Student: The target is a DUF2726 domain-containing protein, with this sequence: MSYKVIDFLSDKETKLLYLLKENLSEKYAILVKVRLSEFLYSTQPEGSECFYTEFQSVNLVTIPFGIYDTLERKLVGVIFLNENGLEGQLLLEQHGVICEGIGALKDAILSEKLEVFMK

The starting minibinder is: NDIDEYREMVREAGTPRELKRIANFAFNRFEDRRGGLGAVFEALIPEVRDEGLIERVKEWFLEQLAQ

Here is the predicted structure of the unmutated complex.
Amino acid sequence: MSYKVIDFLSDKETKLLYLLKENLSEKYAILVKVRLSEFLYSTQPEGSECFYTEFQSVNLVTIPFGIYDTLERKLVGVIFLNENGLEGQLLLEQHGVICEGIGALKDAILSEKLEVFMK
Amino acid sequence: NDIDEYREMVREAGTPRELKRIANFAFNRFEDRRGGLGAVFEALIPEVRDEGLIERVKEWFLEQLAQ
Repeated sequence: MSYKVIDFLSDKETKLLYLLKENLSEKYAILVKVRLSEFLYSTQPEGSECFYTEFQSVNLVTIPFGIYDTLERKLVGVIFLNENGLEGQLLLEQHGVICEGIGALKDAILSEKLEVFMK
Repeated sequence: NDIDEYREMVREAGTPRELKRIANFAFNRFEDRRGGLGAVFEALIPEVRDEGLIERVKEWFLEQLAQ
């Protein structure tokens, strides 16, 4: 087996990370590339085929940027670099998570949805 | 470079809200605390709310970003 270390973030992702670090209200932490299964759990009986199927569907999705409320200990926002959507976005929105797709740095700056999280 | 992107956003801002958002992000990114840019912009916030004064505030801000 042969492995090498790779860059975790693209230039665009790095710029977005720094923009968020400098501008989010201090109570929020930024979560980068965390699986959706960390936040959504199947209500099916554990060990059932339905539970396994539902777990796999959320475990296959990676959240690019999560906004975590450290006081309430809840995921409250998701930001992704695909303006067409994120798999699982509807589920997140149904649970009150604000989701925003951006194409450029200015989209994050001018976003009305993200304004609630900014200083 | 990043500062050129903010200059262009300032030039294109068409509303007081847009200008305030761009300015806040630029100050957090480029602010020299001893330069006082944040304090001066906060003194101009009432003028930014007046649409007739927004172009004057934009000109001032572009001058600060040129330095």

Tutor: All structures and outcomes here are computed rather than measured, and real binding may differ.

Student: Suppose someone swaps F25V and R29E into the binder's second helix. Would that be an upgrade for binding?

Tutor: Phe25 rests against the target's Leu19, Asn23, Ile109 and Met118, while Arg29 forms a salt bridge with target Glu22. The prediction is a large downgrade, with no reliable bound arrangement. Valine probably covers too little nonpolar surface, and glutamate may repel Glu22, but their effects cannot be separated.

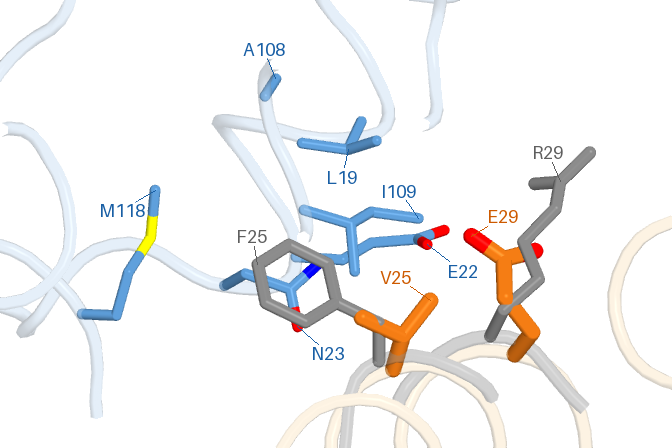
F25V and R29E near target Leu19, Glu22, Ile109 and Met118, with old side chains gray, new ones orange and target residues blue. Throughout, dashed lines are the polar contacts of just the one model drawn; the description keeps to bonds found in a majority of the models.

Student: Give a verdict on F25S, replacing that same ring alone: tighter, looser, or the same?

Tutor: Looser, as modelled, and the binder's placement is uncertain. Small, polar serine presumably cannot span the hydrophobic patch that phenylalanine covers. The starting sequence remains the working design.

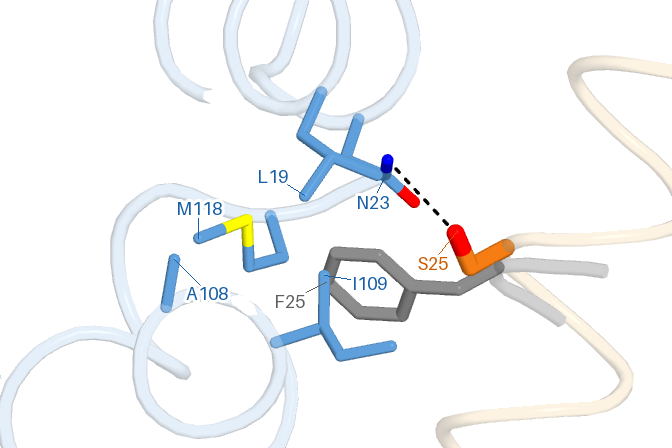
F25S beside target Leu19, Asn23, Ile109 and Met118.

Student: Summarise the binding consequence of R21Q.

Tutor: Arg21, in helix 2, hydrogen-bonds to the backbone of target Ile109 and lies against Glu115 and Met118. Enhanced binding is predicted. Glutamine keeps only the Glu115 contact here, so the contacts don't explain the gain, though a shorter polar side chain may fit more easily. This candidate becomes the working design.

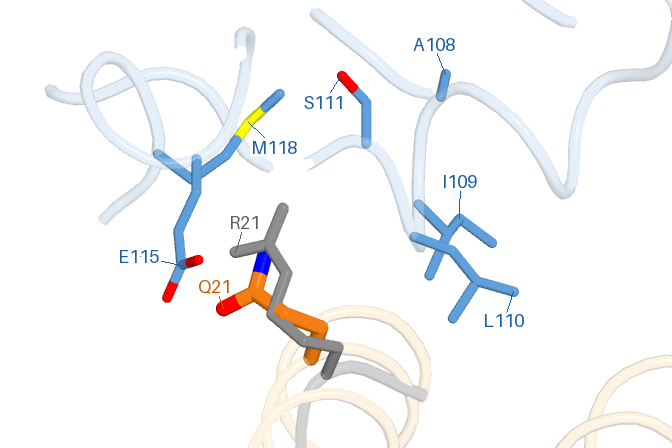
R21Q among target Ile109, Leu110, Glu115 and Met118.

Student: Would adding P16E and G38R be an upgrade?

Tutor: Neither Pro16 in helix 2 nor Gly38 in helix 3 consistently touches the target. Yes, an upgrade is expected. The new residues make no lasting contact either. They might act through helix stability or overall charge, but neither can be credited alone. Both join R21Q in the working design.

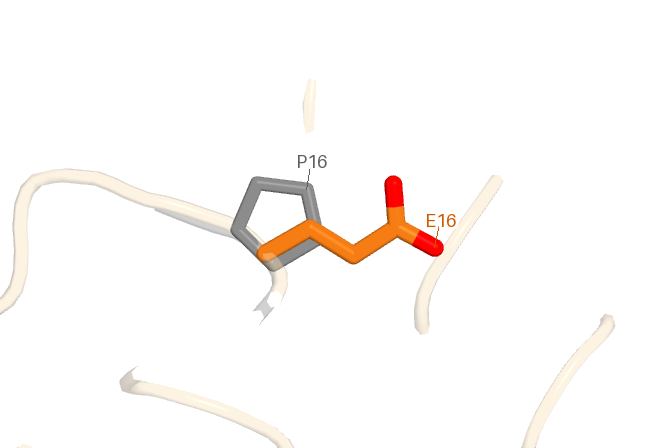
P16E on the binder, with no target residue close enough to show.

Student: What is the verdict on R17T with F25Y?

Tutor: Arg17, early in helix 2, hydrogen-bonds to the target's Leu110 backbone, touches Glu112 and forms a salt bridge with Glu115. Binder Phe25 covers its hydrophobic patch. Predicted binding is far looser, and no convincing complex emerges. Threonine lacks arginine's reach and charge, while tyrosine's hydroxyl may be costly to bury. Either could be responsible.

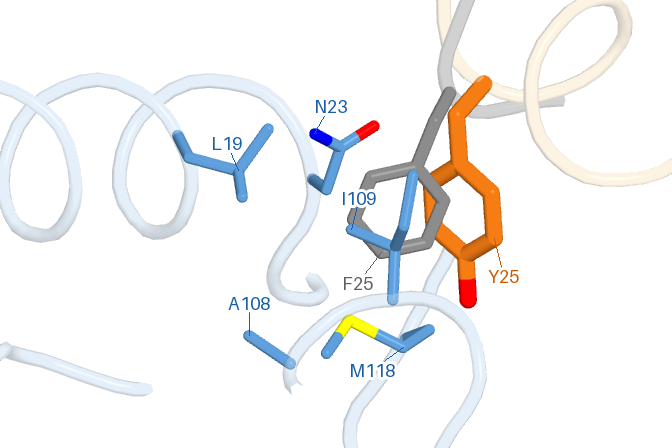
F25Y facing target Leu19, Asn23, Ile109 and Met118.

Student: What follows from R17I alone, at the arginine that meets target Leu110, Glu112 and Glu115?

Tutor: Greatly reduced binding is expected, with no dependable placement. Isoleucine's side chain can neither donate a hydrogen bond nor pair with glutamate, which suggests that those polar interactions help anchor the binder.

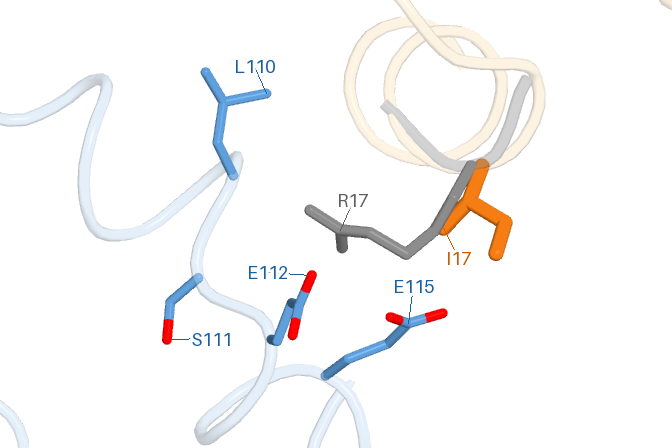
R17I near target Leu110, Ser111, Glu112 and Glu115.

Student: Suppose someone swaps in F25I. Is that an upgrade?

Tutor: Phe25 still bridges the target's Leu19, Asn23, Ile109 and Met118. No, this is a large predicted downgrade, and the binder finds no clear position. Hydrophobicity alone seems insufficient: a smaller, branched side chain probably cannot reproduce the ring's broad, flat surface.

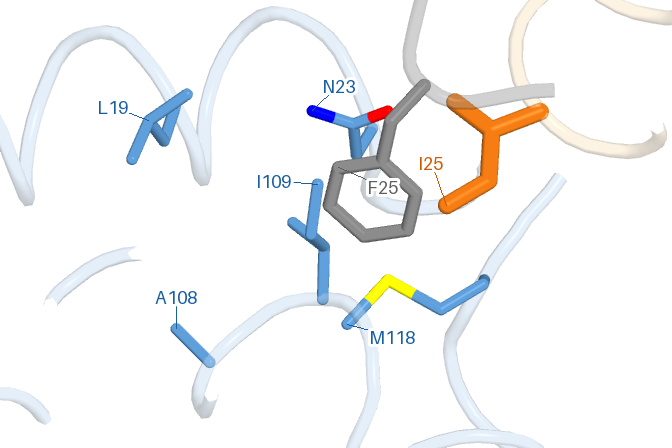
F25I alongside target Leu19, Asn23, Ile109 and Met118.

Student: Tighter, looser, or the same with Q21H?

Tutor: In the current working design, Gln21 touches target Glu115 and also hydrogen-bonds to the Ile109 backbone. Much looser, by prediction, with the new contacts unresolved. Histidine can form hydrogen bonds too, but its rigid ring may not bring a donor to the same spot.

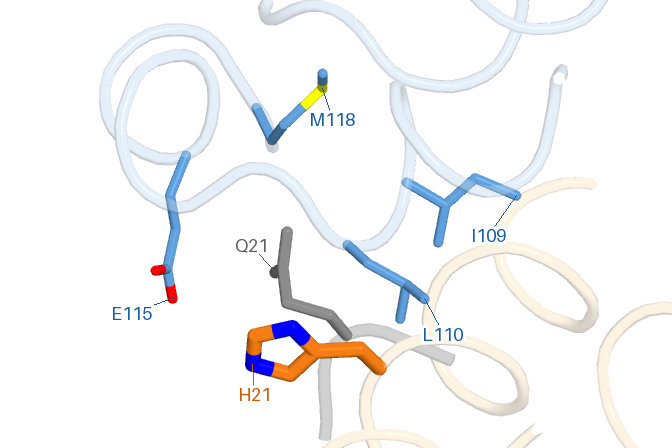
Q21H with target Ile109, Leu110, Glu115 and Met118.

Student: Summarise what Y6H does to binding.

Tutor: Tyr6, in helix 1, only grazes the target's Leu19 and Ile109. Computed binding is sharply reduced, leaving no trustworthy arrangement. Such light contacts hardly explain the loss. Perhaps the larger tyrosine ring shelters the edge of the hydrophobic patch or supports the binder's own fold.

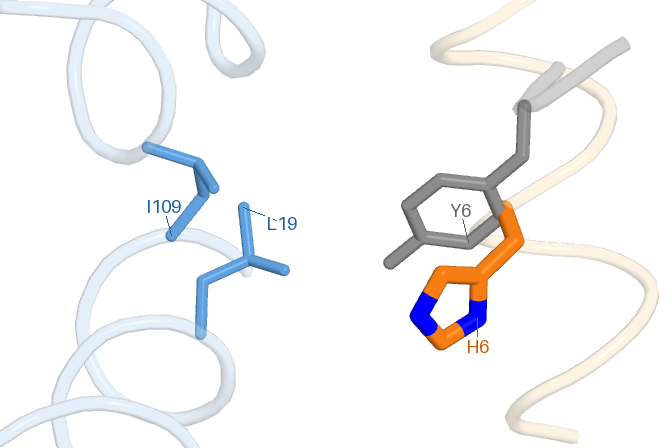
Y6H next to target Leu19 and Ile109.

Student: Would I22F be an upgrade?

Tutor: Ile22, in helix 2, sits against target Leu110. No, the modelled result is a steep downgrade, without a well-defined complex. A bulky ring may crowd a space that isoleucine already fills well.

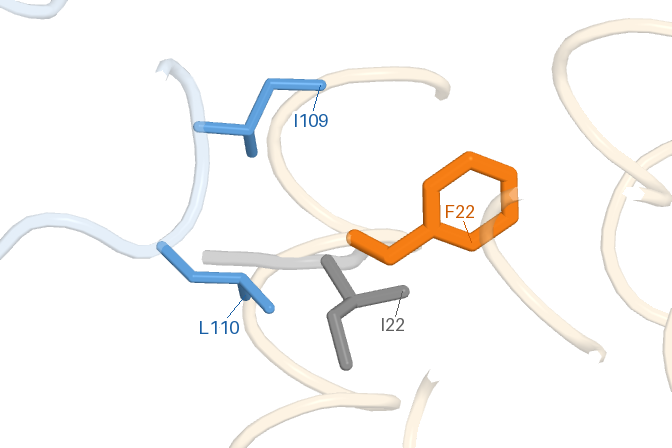
I22F beside target Ile109 and Leu110.

Student: Give a verdict on E18Q.

Tutor: Glu18, one helical turn before Ile22, also leans on target Leu110. Far looser binding is predicted, and where the binder would sit is unclear. Glutamine keeps nearly the same shape, so that contact doesn't explain it. The negative charge may matter, possibly by holding nearby basic residues of the binder in place.

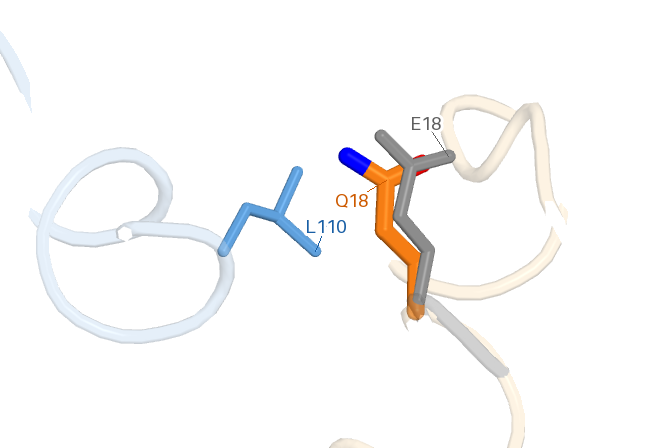
E18Q next to target Leu110.

Student: And the binding consequence of Q21Y, where glutamine meets the target's Ile109 backbone and Glu115?

Tutor: Strongly reduced, according to the prediction, with no settled interface. Taken with histidine, this suggests that rings fit poorly here, whereas flexible arginine and especially glutamine are accommodated.

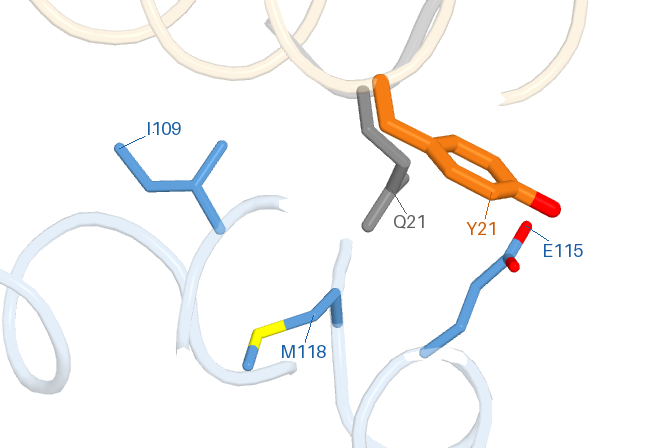
Q21Y among target Ile109, Glu115 and Met118.

Student: Suppose E18L and N24D go in together. An upgrade?

Tutor: Glu18 contacts target Leu110, and Asn24, also in helix 2, just brushes target Asn23. No, a major downgrade is expected, and the new contacts cannot be assigned. Leucine might seem suited to a leucine neighbour, but this candidate also removes one negative charge and adds another elsewhere. Either replacement could hurt.

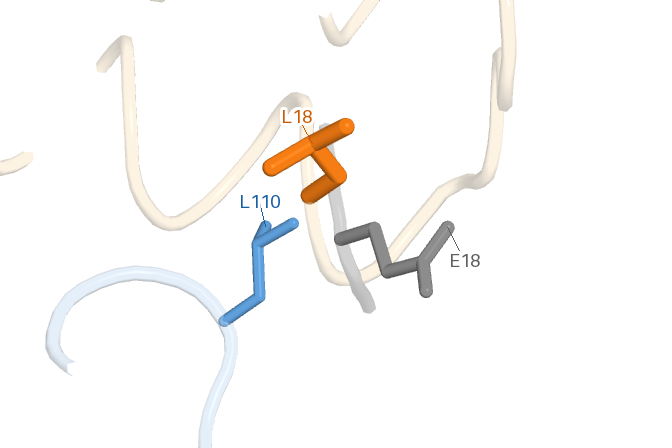
E18L beside target Leu110.

Student: Then is N24D alone tighter, looser, or the same, given that light touch on target Asn23?

Tutor: Much looser, as computed, again lacking a reliable placement. N24D is therefore damaging by itself, and the effect of E18L stays unknown. The faint original contact offers little explanation, though a charged aspartate may be harder to shield from water at the interface's edge.

Student: Before leaving the second helix, what is the consequence of R29K?

Tutor: Arg29 pairs with target Glu22. Predicted binding is greatly reduced, with no clear bound position. Lysine keeps the positive charge, so arginine's longer reach or its broad, hydrogen-bonding tip probably matters as well.

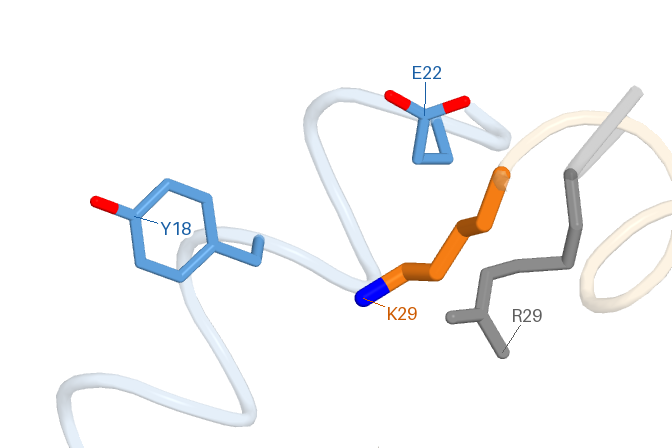
R29K near target Tyr18 and Glu22.

Student: Summarise the effect of I22V, at the isoleucine resting on target Leu110.

Tutor: Heavily reduced binding is expected, and the complex is poorly defined. Valine is just one carbon smaller and may leave a gap. Since phenylalanine also fares badly, this position seems to need a close match in size and shape.

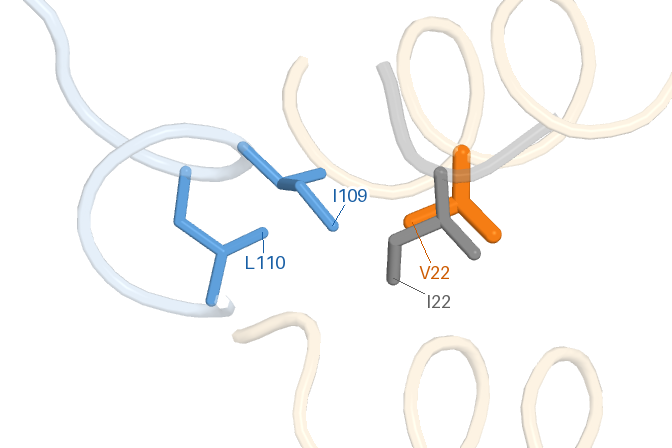
I22V alongside target Ile109 and Leu110.

Student: Returning to N24D on its own, is it any upgrade on the working design, where Asn24 skims target Asn23?

Tutor: No, it is the large predicted downgrade already described, with no contacts that can be trusted. Aspartate is almost the same shape as asparagine, so the added charge or the lost amide donor is the likelier cause. Asn24 stays.

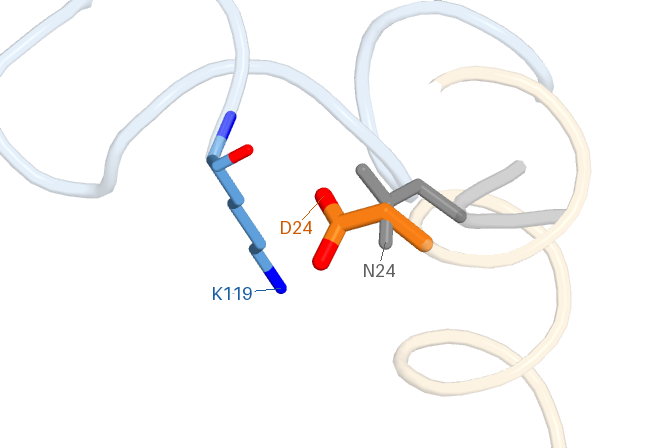
N24D with target Lys119.

Student: Give a verdict on R34L.

Tutor: Arg34, late in helix 2, has no persistent contact with the target. Tighter, by prediction. Leucine has none either, so any benefit is probably indirect, perhaps from better packing within the binder. R34L is carried into the working design.

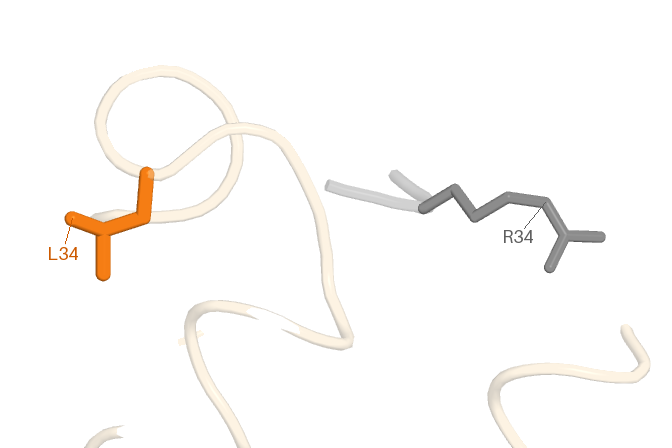
R34L on the binder, with no target residue near enough to draw.

Student: Summarise the binding consequence of E12Y with R29Y.

Tutor: Glu12, in helix 1, forms a salt bridge with target Lys106, as Arg29 does with target Glu22. Reduced binding is predicted. Binder Tyr12 makes no sustained contact, while Tyr29 lies against the target's Tyr18 and Glu22. That packing apparently fails to repay the lost charge pairing, though neither replacement is isolated.

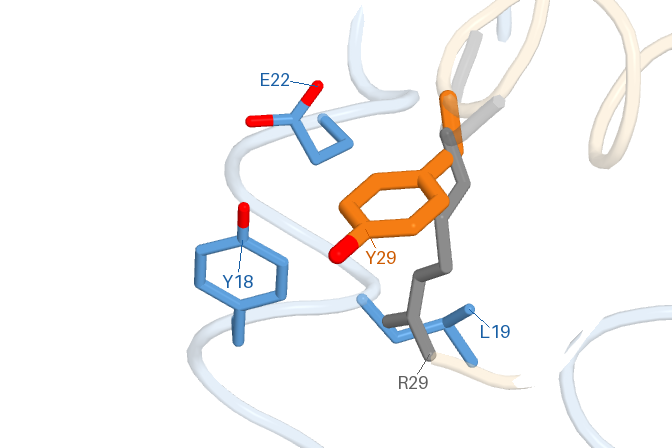
R29Y facing target Tyr18, Leu19 and Glu22.

Student: Which candidate comes out best overall?

Tutor: The one carrying P16E, R21Q, R34L and G38R. It is predicted to bind far better than the start, with a confidently modelled interface. Its sequence is: NDIDEYREMVREAGTERELKQIANFAFNRFEDRLGGLRAVFEALIPEVRDEGLIERVKEWFLEQLAQ

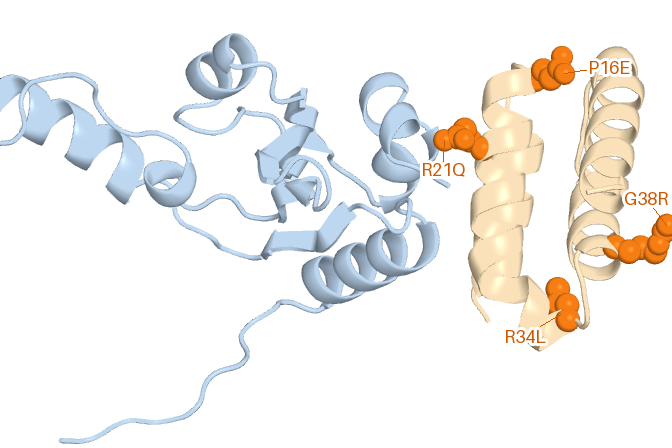
The whole final complex, with the target pale blue, the binder pale orange and side chains that differ from the start as orange spheres.

Student: What does this target want from a binder?

Tutor: The predictions favor a closely fitted hydrophobic centre, carried mostly by helix 2. That means phenylalanine at 25 over the target's Leu19, Ile109 and Met118, and isoleucine at 22 and glutamate at 18 against its Leu110. From helix 1, Tyr6 and Met9 cover target Ile109.

Around that centre, they favor specific polar partners: Arg17 for the target's Leu110 backbone, Glu112 and Glu115, Gln21 for its Ile109 backbone, Asn28 for its Asn23, Arg29 for its Glu22, and Glu12 for its Lys106. Away from the interface, they prefer binder Leu34 and the pairing of Glu16 with Arg38.

They disfavor smaller side chains at 25, rings at 21, resizing at 22, histidine at 6, aspartate at 24 and giving up the salt bridges. Even conservative replacements such as E18Q and R29K are expected to cost a great deal of binding.